The target is an EthD domain-containing protein from an Actinomycetes bacterium.

Target sequence: MSTKAMGPSPTGLLLLSTWLPDELHDAFSGWCDDHHRELLTVPGFMRARRLAFVEGSAAGDDAQFLTMYETADLAVLSSDPYVEHGRNSGGLPEFLRGKLRMARLDCELESATPVDWWSGTAFSEILMITRPEGAPFPGSGAAATDALPITVRSYRASQGPRVRLAESLGDAPAHDAITASEHWSRWRCVFEESAPAGAF

Starting minibinder: SRRRERRARRERRRYQRKIRRLLKGVKDEISVYSPLVVLAQRLPENPTEEQIDEVVEEFMEKWGGLISAKTAKEVIKLILKILKLRR

Predicted starting complex, target first:
């Protein structure tokens, strides 16, 4: 089902990178589907996506799954409803205890092309570029290849890194230029749901 | 099947390259391409030429100074082909 953007463009982004044993991937995915939907009930959570790894520059050290939550703004991730949800959730299910490695980035939007990027919600893949030291991205990015993304968004994470996301209808292009401080990865969307209109 | 998936991926990339060539010379290619994707997604899976022409007319009302109606229609048709191959 195709949906239009639901109100103002979100400026917050929660990124979760996960590593776990192959035999747990199906059970993890099932748990994630329910968990994503539950988080979409928290005020300010606007869309949840989970993406499976395709390829990346880390030579086997890339995460296997990436979870993206667009939030109304960065403050949602420190809001009372979000904190209360985390307190009440009980943590990881038993089958994941001691088996899941996770990295979290709490991100605030710095720029987007197009400016009203929120209207384009259907895509197959993203190209993610990360700068571990937080140097700002230049005005142009990976979109200079032979395939156009639908959107390009750049974020600053509270933890320091900067992240650029290029969302593509078809296969995401490879990154044509990488500085010594940049890492790139391509991801395929395997789950997407948006919060109902008016829930935020 | 892996062979069918690889063939679909190659075809999607061919369509993506053609779209890029059709939009060559536009100052902000993404800001023209993105609304064409949005409009194409409103179309049914096998739209009639009339249905396609209607969304082209809508595009031209707002972005008509940037590319021709012929180019917009050709791009929308390529987007529709990519959407059929996403699965």
């Amino acid at each position: 089902m195709s949906t239009k953007a639901m109100g103002p463009s979100p400026t917050g982004l929660l990124l979760l990178s996960t590593w776990l044993p192959d035999e747990l991937h199906d059970a993890f995915s099932g748990w994630c589907d329910d968990h994503h939907r539950e988080l979409l009930t928290v005020p300010g959570f606007m869309r949840a996506r989970r993406l499976a790894f395709v390829e990346g520059s880390a030579a086997g050290d890339d995460a296997q799954f990436l979870t993206m939550y667009e939030t109304a703004d960065l403050a949602v991730l420190s809001s009372d409803p979000y904190v209360e949800h985390g307190r009440n959730s009980g943590g990881l299910p038993e089958f994941l205890r001691g088996k899941l490695r996770m990295a979290r980035l709490d991100c605030e939007l710095e720029s987007a092309t197009p400016v009203d990027w929120w209207s384009g919600t259907a895509f197959s893949e993203i190209l993610m570029i990360t700068r571990p030291e937080g140097a700002p991205f230049p005005g142009s990015g990976a979109a200079a290849t032979d395939a156009l993304p639908i959107t390009v968004r750049s974020y600053r994470a509270s933890q320091g890194p900067r992240v650029r996301l290029a969302e593509s209808l078809g296969d995401a292009p490879a990154h044509d230029a990488i500085t010594a401080s940049e890492h790139w990865s391509r991801w395929r969307c395997v789950f997407e749901e948006s919060a109902p209109a008016g829930a935020f | 099947s892996r062979r069918r998936e690889r063939r679909a991926r190659r075809e999607r990339r061919r369509y993506q390259r053609k779209i890029r060539r059709l939009l060559k010379g536009v100052k902000d290619e993404i800001s023209v391409y993105s609304p064409l994707v949005v409009l194409a997604q409103r179309l049914p899976e096998n739209p009639t030429e009339e249905q396609i022409d209607e969304v082209v007319e809508e595009f031209m009302e707002k972005w008509g100074g940037l590319i021709s109606a012929k180019t917009a229609k050709e791009v929308i048709k390529l987007i529709l082909k990519i959407l059929k191959l996403r699965r």

All structures and binding effects here are computed rather than measured, so they may be mistaken.

## Round 1: Q41I

Q41, on the binder's second helix, hydrogen-bonds to the backbone of target A122. With Q41I, the design is expected to bind about as well as before.

Isoleucine cannot make that bond and only grazes A122, which suggests the bond is dispensable. The starting design remains the incumbent.

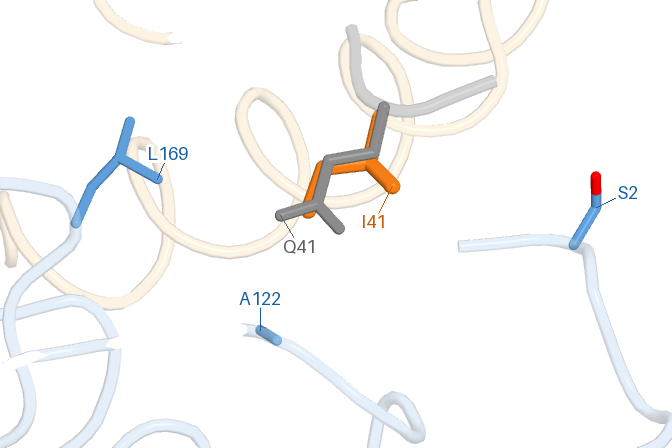
Q41I near target A122 and L169, with the old side chain gray, the new one orange and target residues blue. In every panel, a dashed line is a polar contact in that particular model; the text follows the consensus of the predictions, so the two can differ.

## Round 2: Q16F/R17A/L23V

On binder helix 1, Q16 lies against target A147 and G170 and hydrogen-bonds to the D171 backbone. R17 meets target D146, and L23 brushes target L148. Q16F/R17A/L23V leaves expected binding essentially unchanged, and the incumbent stays.

F16 gives up the hydrogen bond and rests on target A147 and L169, while A17 and V23 make only glancing contact. New interactions elsewhere, including a salt bridge from binder K62 to target D116, may offset the losses.

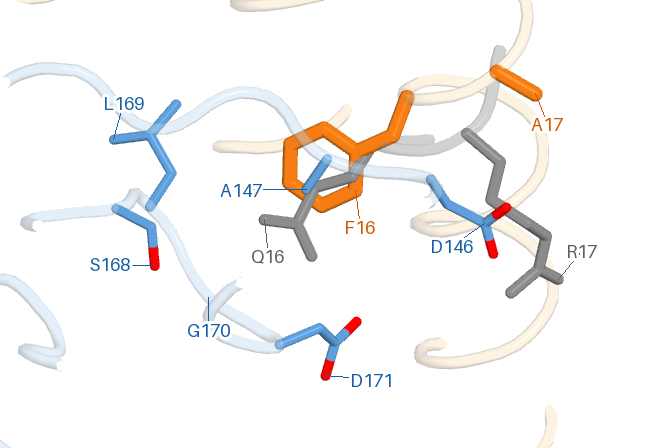
Q16F and R17A beside target D146, A147, L169 and D171.

## Round 3: R9H

R9, on helix 1, touches target D171 and sits near the positive charge of target R188. R9H is expected to be neither a stronger nor a weaker binder, and is not kept.

Histidine hydrogen-bonds to D171 and removes the pairing of like charges, but neither change appears to matter much.

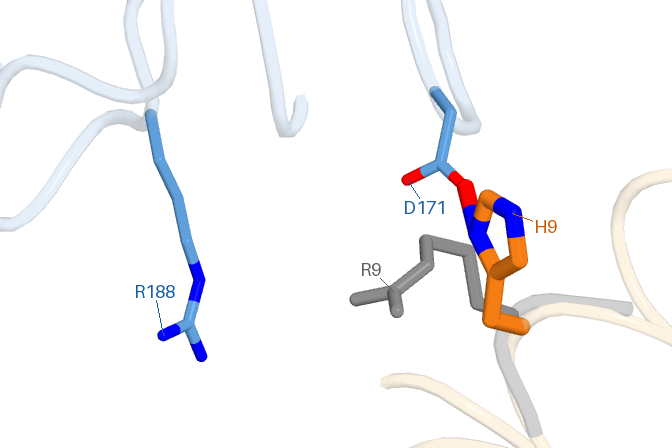
R9H with target D171 and R188.

## Round 4: Q16H/R20W/R86L

Alongside Q16, this round changes R20, which hydrogen-bonds to the target backbone at A143 and T145 and contacts D146 and L148. It also changes R86 on helix 4, which skims target F123, S124 and L169. Q16H/R20W/R86L is expected to be a much weaker binder and is dropped.

The variant cannot be placed reliably on the target, so there are no contacts to explain the loss or single out a substitution.

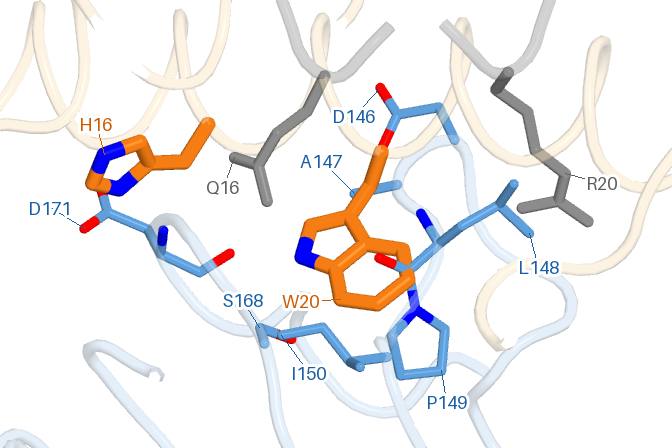
R20W and Q16H, overlaid on the earlier design's pose, near target D146, A147, L148 and D171.

## Round 5: D28E

D28E lengthens an acidic binder loop residue that just reaches target T113. Expected binding holds steady, and the incumbent stays.

Glutamate finds no lasting contact, consistent with a position at the edge of the interface.

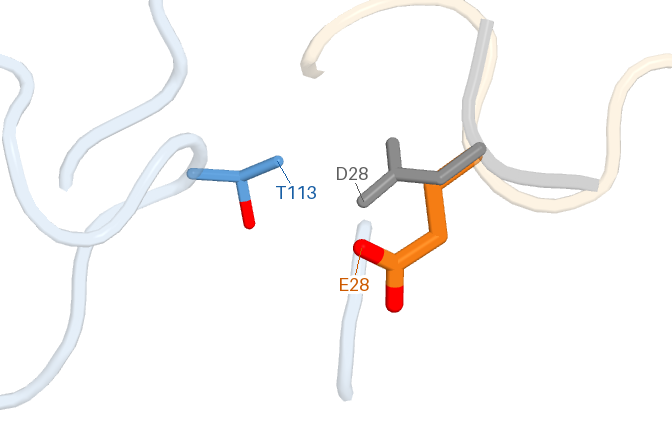
D28E near target T113.

## Round 6: Q16L/I30Y/R86Q

Q16 and R86 change again, now with I30, which sits against target T113 and P149 from helix 2. The expectation for Q16L/I30Y/R86Q is a far weaker binder, so it is set aside.

Y30 retains both neighbors, and Q86 hydrogen-bonds to the backbone of target L169. L16 loses target A147 and the bond to D171, although losing that bond was tolerated in round 2. Tyrosine may fit poorly at position 30, but its effect is not isolated.

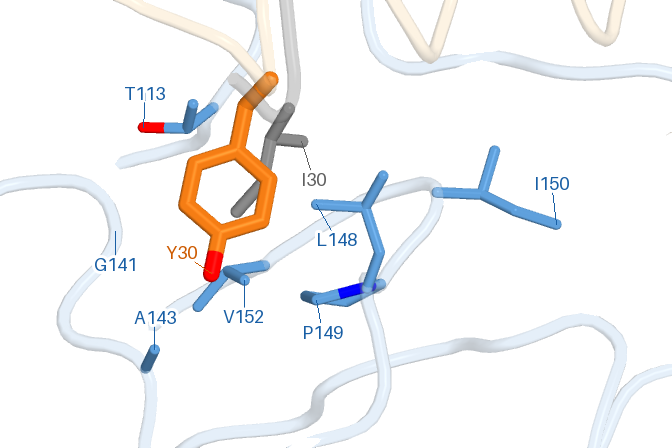
I30Y among target T113, L148, P149 and I150.

## Round 7: S34D

S34, on helix 2, touches target P114 and hydrogen-bonds to the backbone of target I150. S34D alone is expected to make a much weaker binder, and serine stays.

Aspartate still touches P114, but the bond is gone. The backbone here probably needs a hydrogen-bond donor, which a charged aspartate cannot supply. Shielding that charge from water may add to the cost.

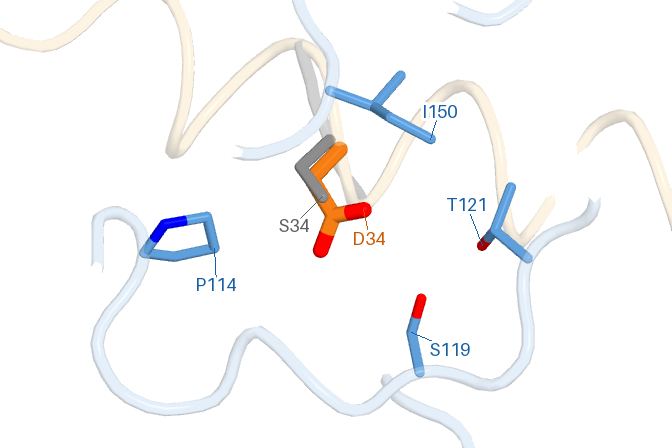
S34D with target P114, S119, T121 and I150.

## Round 8: E5D/I30L/R86I

E5, on helix 1, has no persistent target partner, whereas I30 meets target T113 and P149 and R86 makes only light contact. E5D/I30L/R86I is expected to be a far weaker binder and is discarded.

No dependable bound structure emerges to explain why. As in round 6, positions 30 and 86 change together. The closer contact of I30 makes it the likelier cause, but that is an inference.

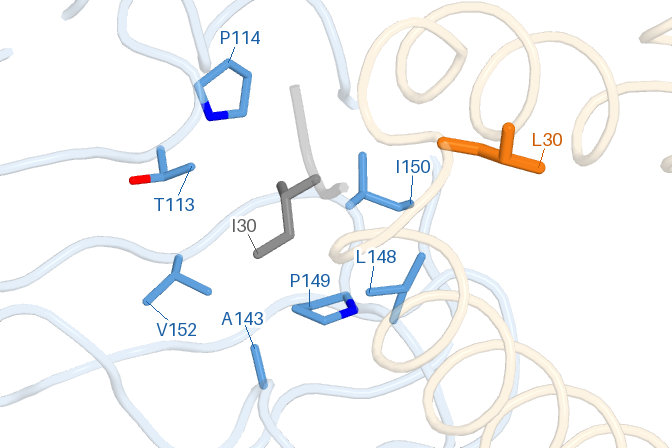
I30L, overlaid on the earlier design's pose, near target T113, L148 and P149.

## Round 9: R13E/Q16N/R20Y

R13 forms a salt bridge with target D171, Q16 bonds to that residue's backbone, and R20 reaches the target loop from A143 to L148. R13E/Q16N/R20Y is expected to bind on a par with the incumbent, which stays.

E13 now faces a like charge in D171, and N16 retains only target A147. Y20 lies along target T145 through L148 and bonds to the T145 backbone. Either the ring compensates, or the lost polar contacts contribute little.

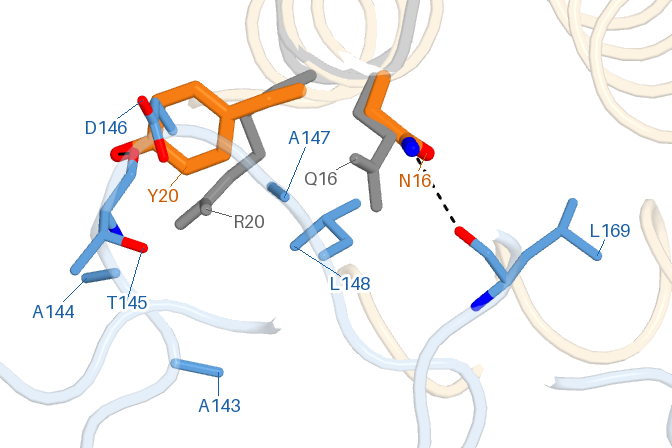
R20Y and Q16N beside target T145, D146, A147 and L148.

## Round 10: R17Y

R17Y replaces the helix 1 arginine resting on target D146. No real change in binding is expected, and it is not adopted.

Tyrosine rests on the same residue, so this contact seems not to need a positive charge.

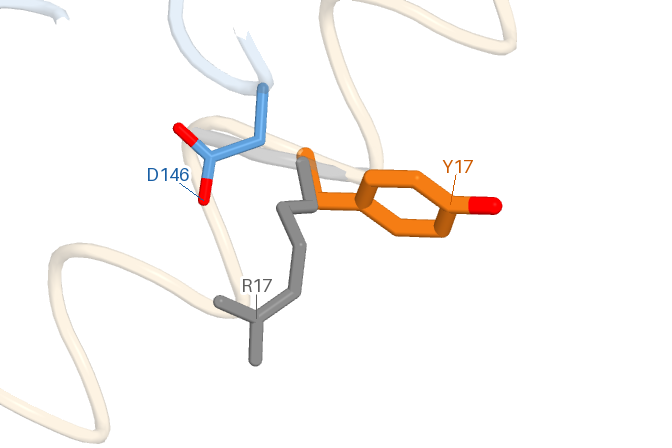
R17Y with target D146.

## Round 11: Y33F

Y33, on helix 2, covers target L148, P149 and I150, and Y33F removes its hydroxyl. The variant is expected to be a comparable binder, leaving the incumbent in place.

Phenylalanine covers the same nonpolar stretch, suggesting that the ring does the work.

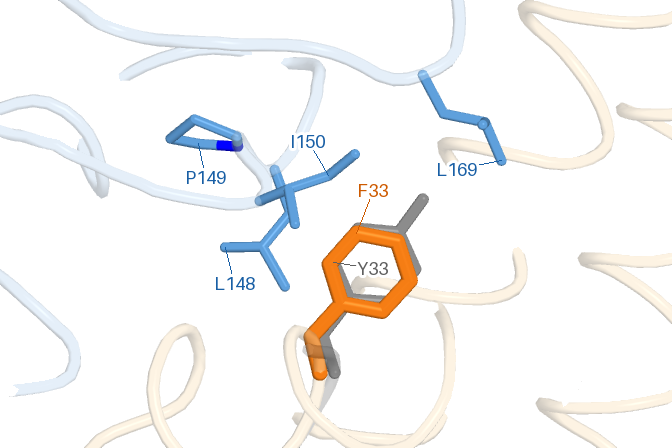
Y33F against target L148, P149, I150 and L169.

## Round 12: S34N

S34N revisits the serine that touches target P114 and bonds to the I150 backbone. This design is expected to be a stronger binder and becomes the incumbent.

Asparagine preserves both interactions and also nestles against I150. It is close to aspartate in size but is neutral and can donate a hydrogen bond, which probably explains their opposite outcomes.

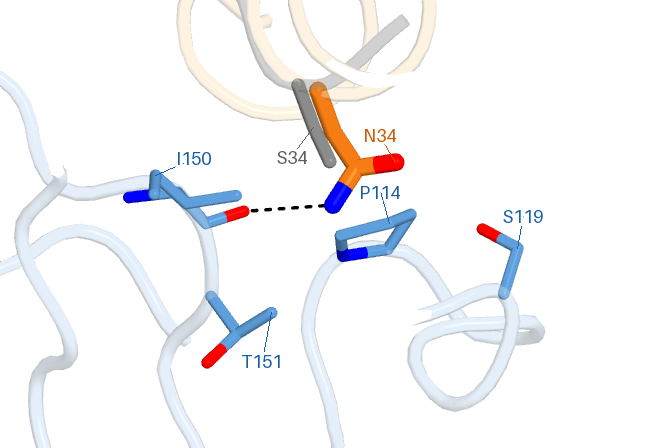
S34N with target P114, S119, I150 and T151.

## Round 13: L23W/N34F/I82Y

Aromatic rings replace L23, which grazes target L148, the newly installed N34, and I82, which meets target L169 from helix 4. L23W/N34F/I82Y is expected to be a weaker binder than the incumbent and is not kept.

Yet the contacts expand. W23 settles on L148, Y82 adds a hydrogen bond to target D171, and F34 additionally reaches target W117, S119 and T151. Losing the bond from position 34 to the target backbone may outweigh these gains, though any of the substitutions could contribute.

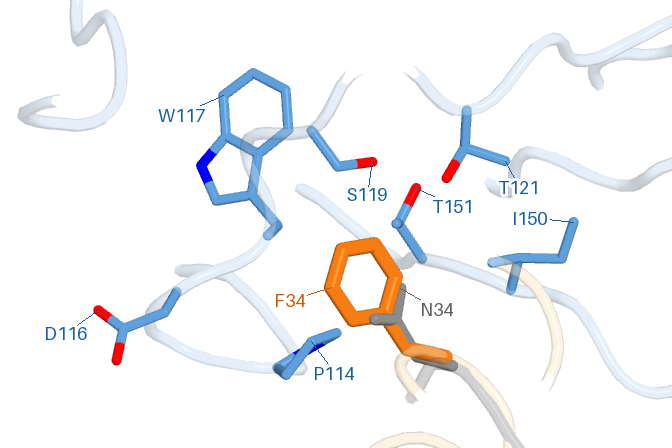
N34F among target P114, W117, S119, I150 and T151.

## Round 14: S31A

S31, on helix 2, lightly brushes target T113 and P114. With S31A, expected binding is much the same, so the incumbent stands.

Alanine only skims P114, and the serine hydroxyl appears to add little.

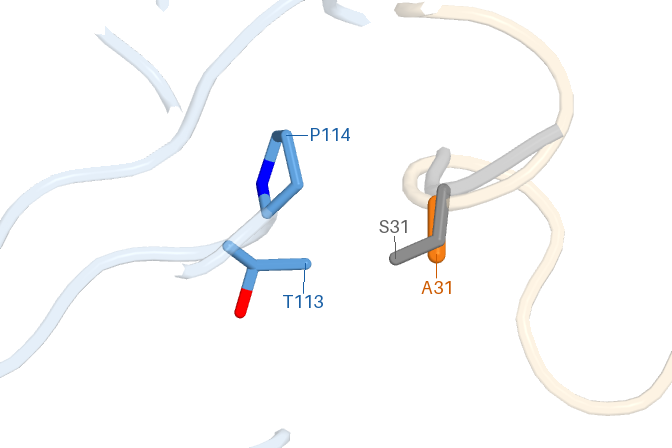
S31A near target T113 and P114.

## Round 15: N34A

N34A trims the asparagine lying against target P114 and I150 to a methyl side chain. A weaker binder is expected, and asparagine is retained.

Alanine touches both residues but cannot bond to the I150 backbone. This single substitution is the cleanest evidence that the hydrogen bond matters.

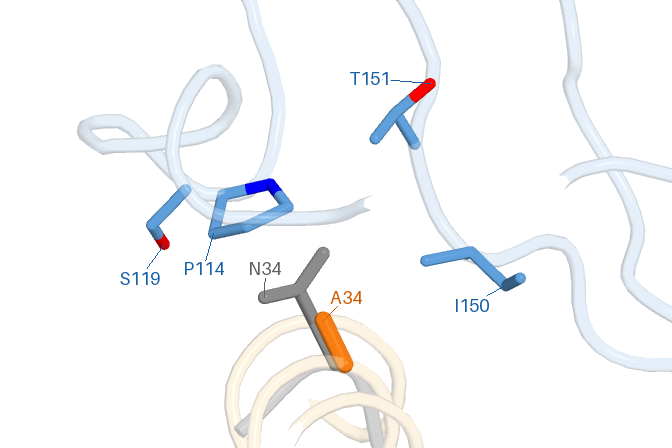
N34A with target P114, S119, I150 and T151.

## Round 16: R20Y/E29K/R86H

In the incumbent, R20 bonds to the backbone of target T145, both R20 and E29 contact target L148, and R86 remains peripheral. R20Y/E29K/R86H is expected to bind about equally well and is not carried forward.

Y20 lies against target T145, D146 and L148 without the bond, and H86 just reaches target S124. K29 still meets L148 despite its reversed charge, so that contact probably relies on the side chain's carbon stem.

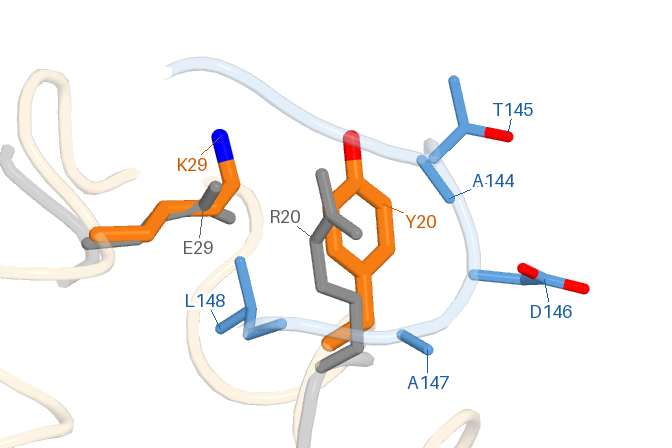
R20Y and E29K beside target T145, D146 and L148.

## Round 17: Y15H/R20A/F59H

Y15 on helix 1 and F59 on helix 3 have no stable contact with the target, while R20 engages target T145 and L148. Y15H/R20A/F59H is expected to be a stronger binder and takes over as the incumbent.

The contacts do not explain the gain: neither histidine engages the target, and A20 only grazes T145. No single substitution can take the credit.

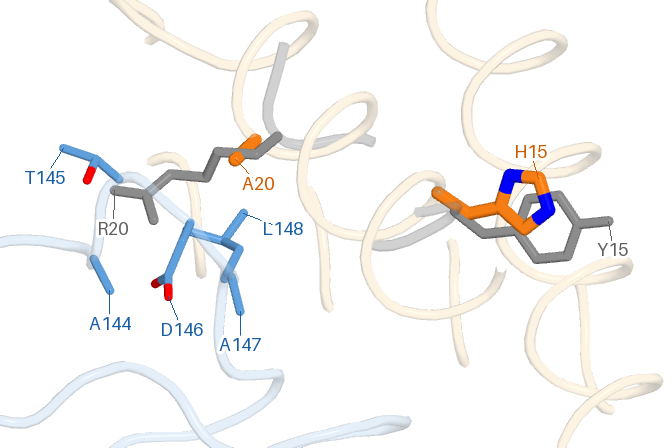
R20A and Y15H, shown with target T145, D146, A147 and L148.

## What this target wants

The best design overall carries Y15H/R20A/S34N/F59H and is expected to be a much stronger binder than the starting design, with a confidently predicted interface.

Final sequence: SRRRERRARRERRRHQRKIARLLKGVKDEISVYNPLVVLAQRLPENPTEEQIDEVVEEHMEKWGGLISAKTAKEVIKLILKILKLRR

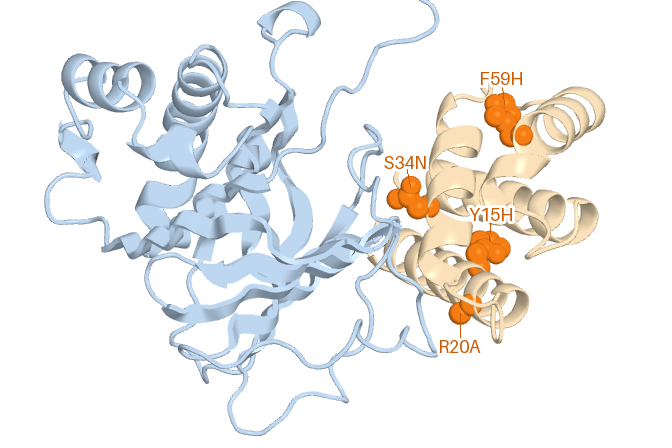
The final complex, with the target pale blue, the binder pale orange and side chains that differ from the start as orange spheres.

The predictions favor a compact, neutral hydrogen-bond donor at binder position 34, facing the backbone of target I150. Asparagine does best among those tried. Around it, the modelled interface is largely nonpolar: binder I30, Y33 and V37 cover target L148 through I150, while binder I79, I82 and L83 gather around target L169. Either tyrosine or phenylalanine serves at position 33, and positions 37, 79 and 83 are untested.

Helix 1 is more forgiving. Binder R12 and R13 form salt bridges with target D171, but positions 9, 13, 16 and 17 all accept changes in at least one setting, and position 20 needs no long side chain.

The predictions argue against aspartate at position 34 most clearly, and also against other side chains that give up its hydrogen bond. They suggest caution at I30, since both variants that alter it, each alongside R86 and another position, are expected to be far weaker binders. Extra aromatic contact alone brings no reliable gain in predicted binding.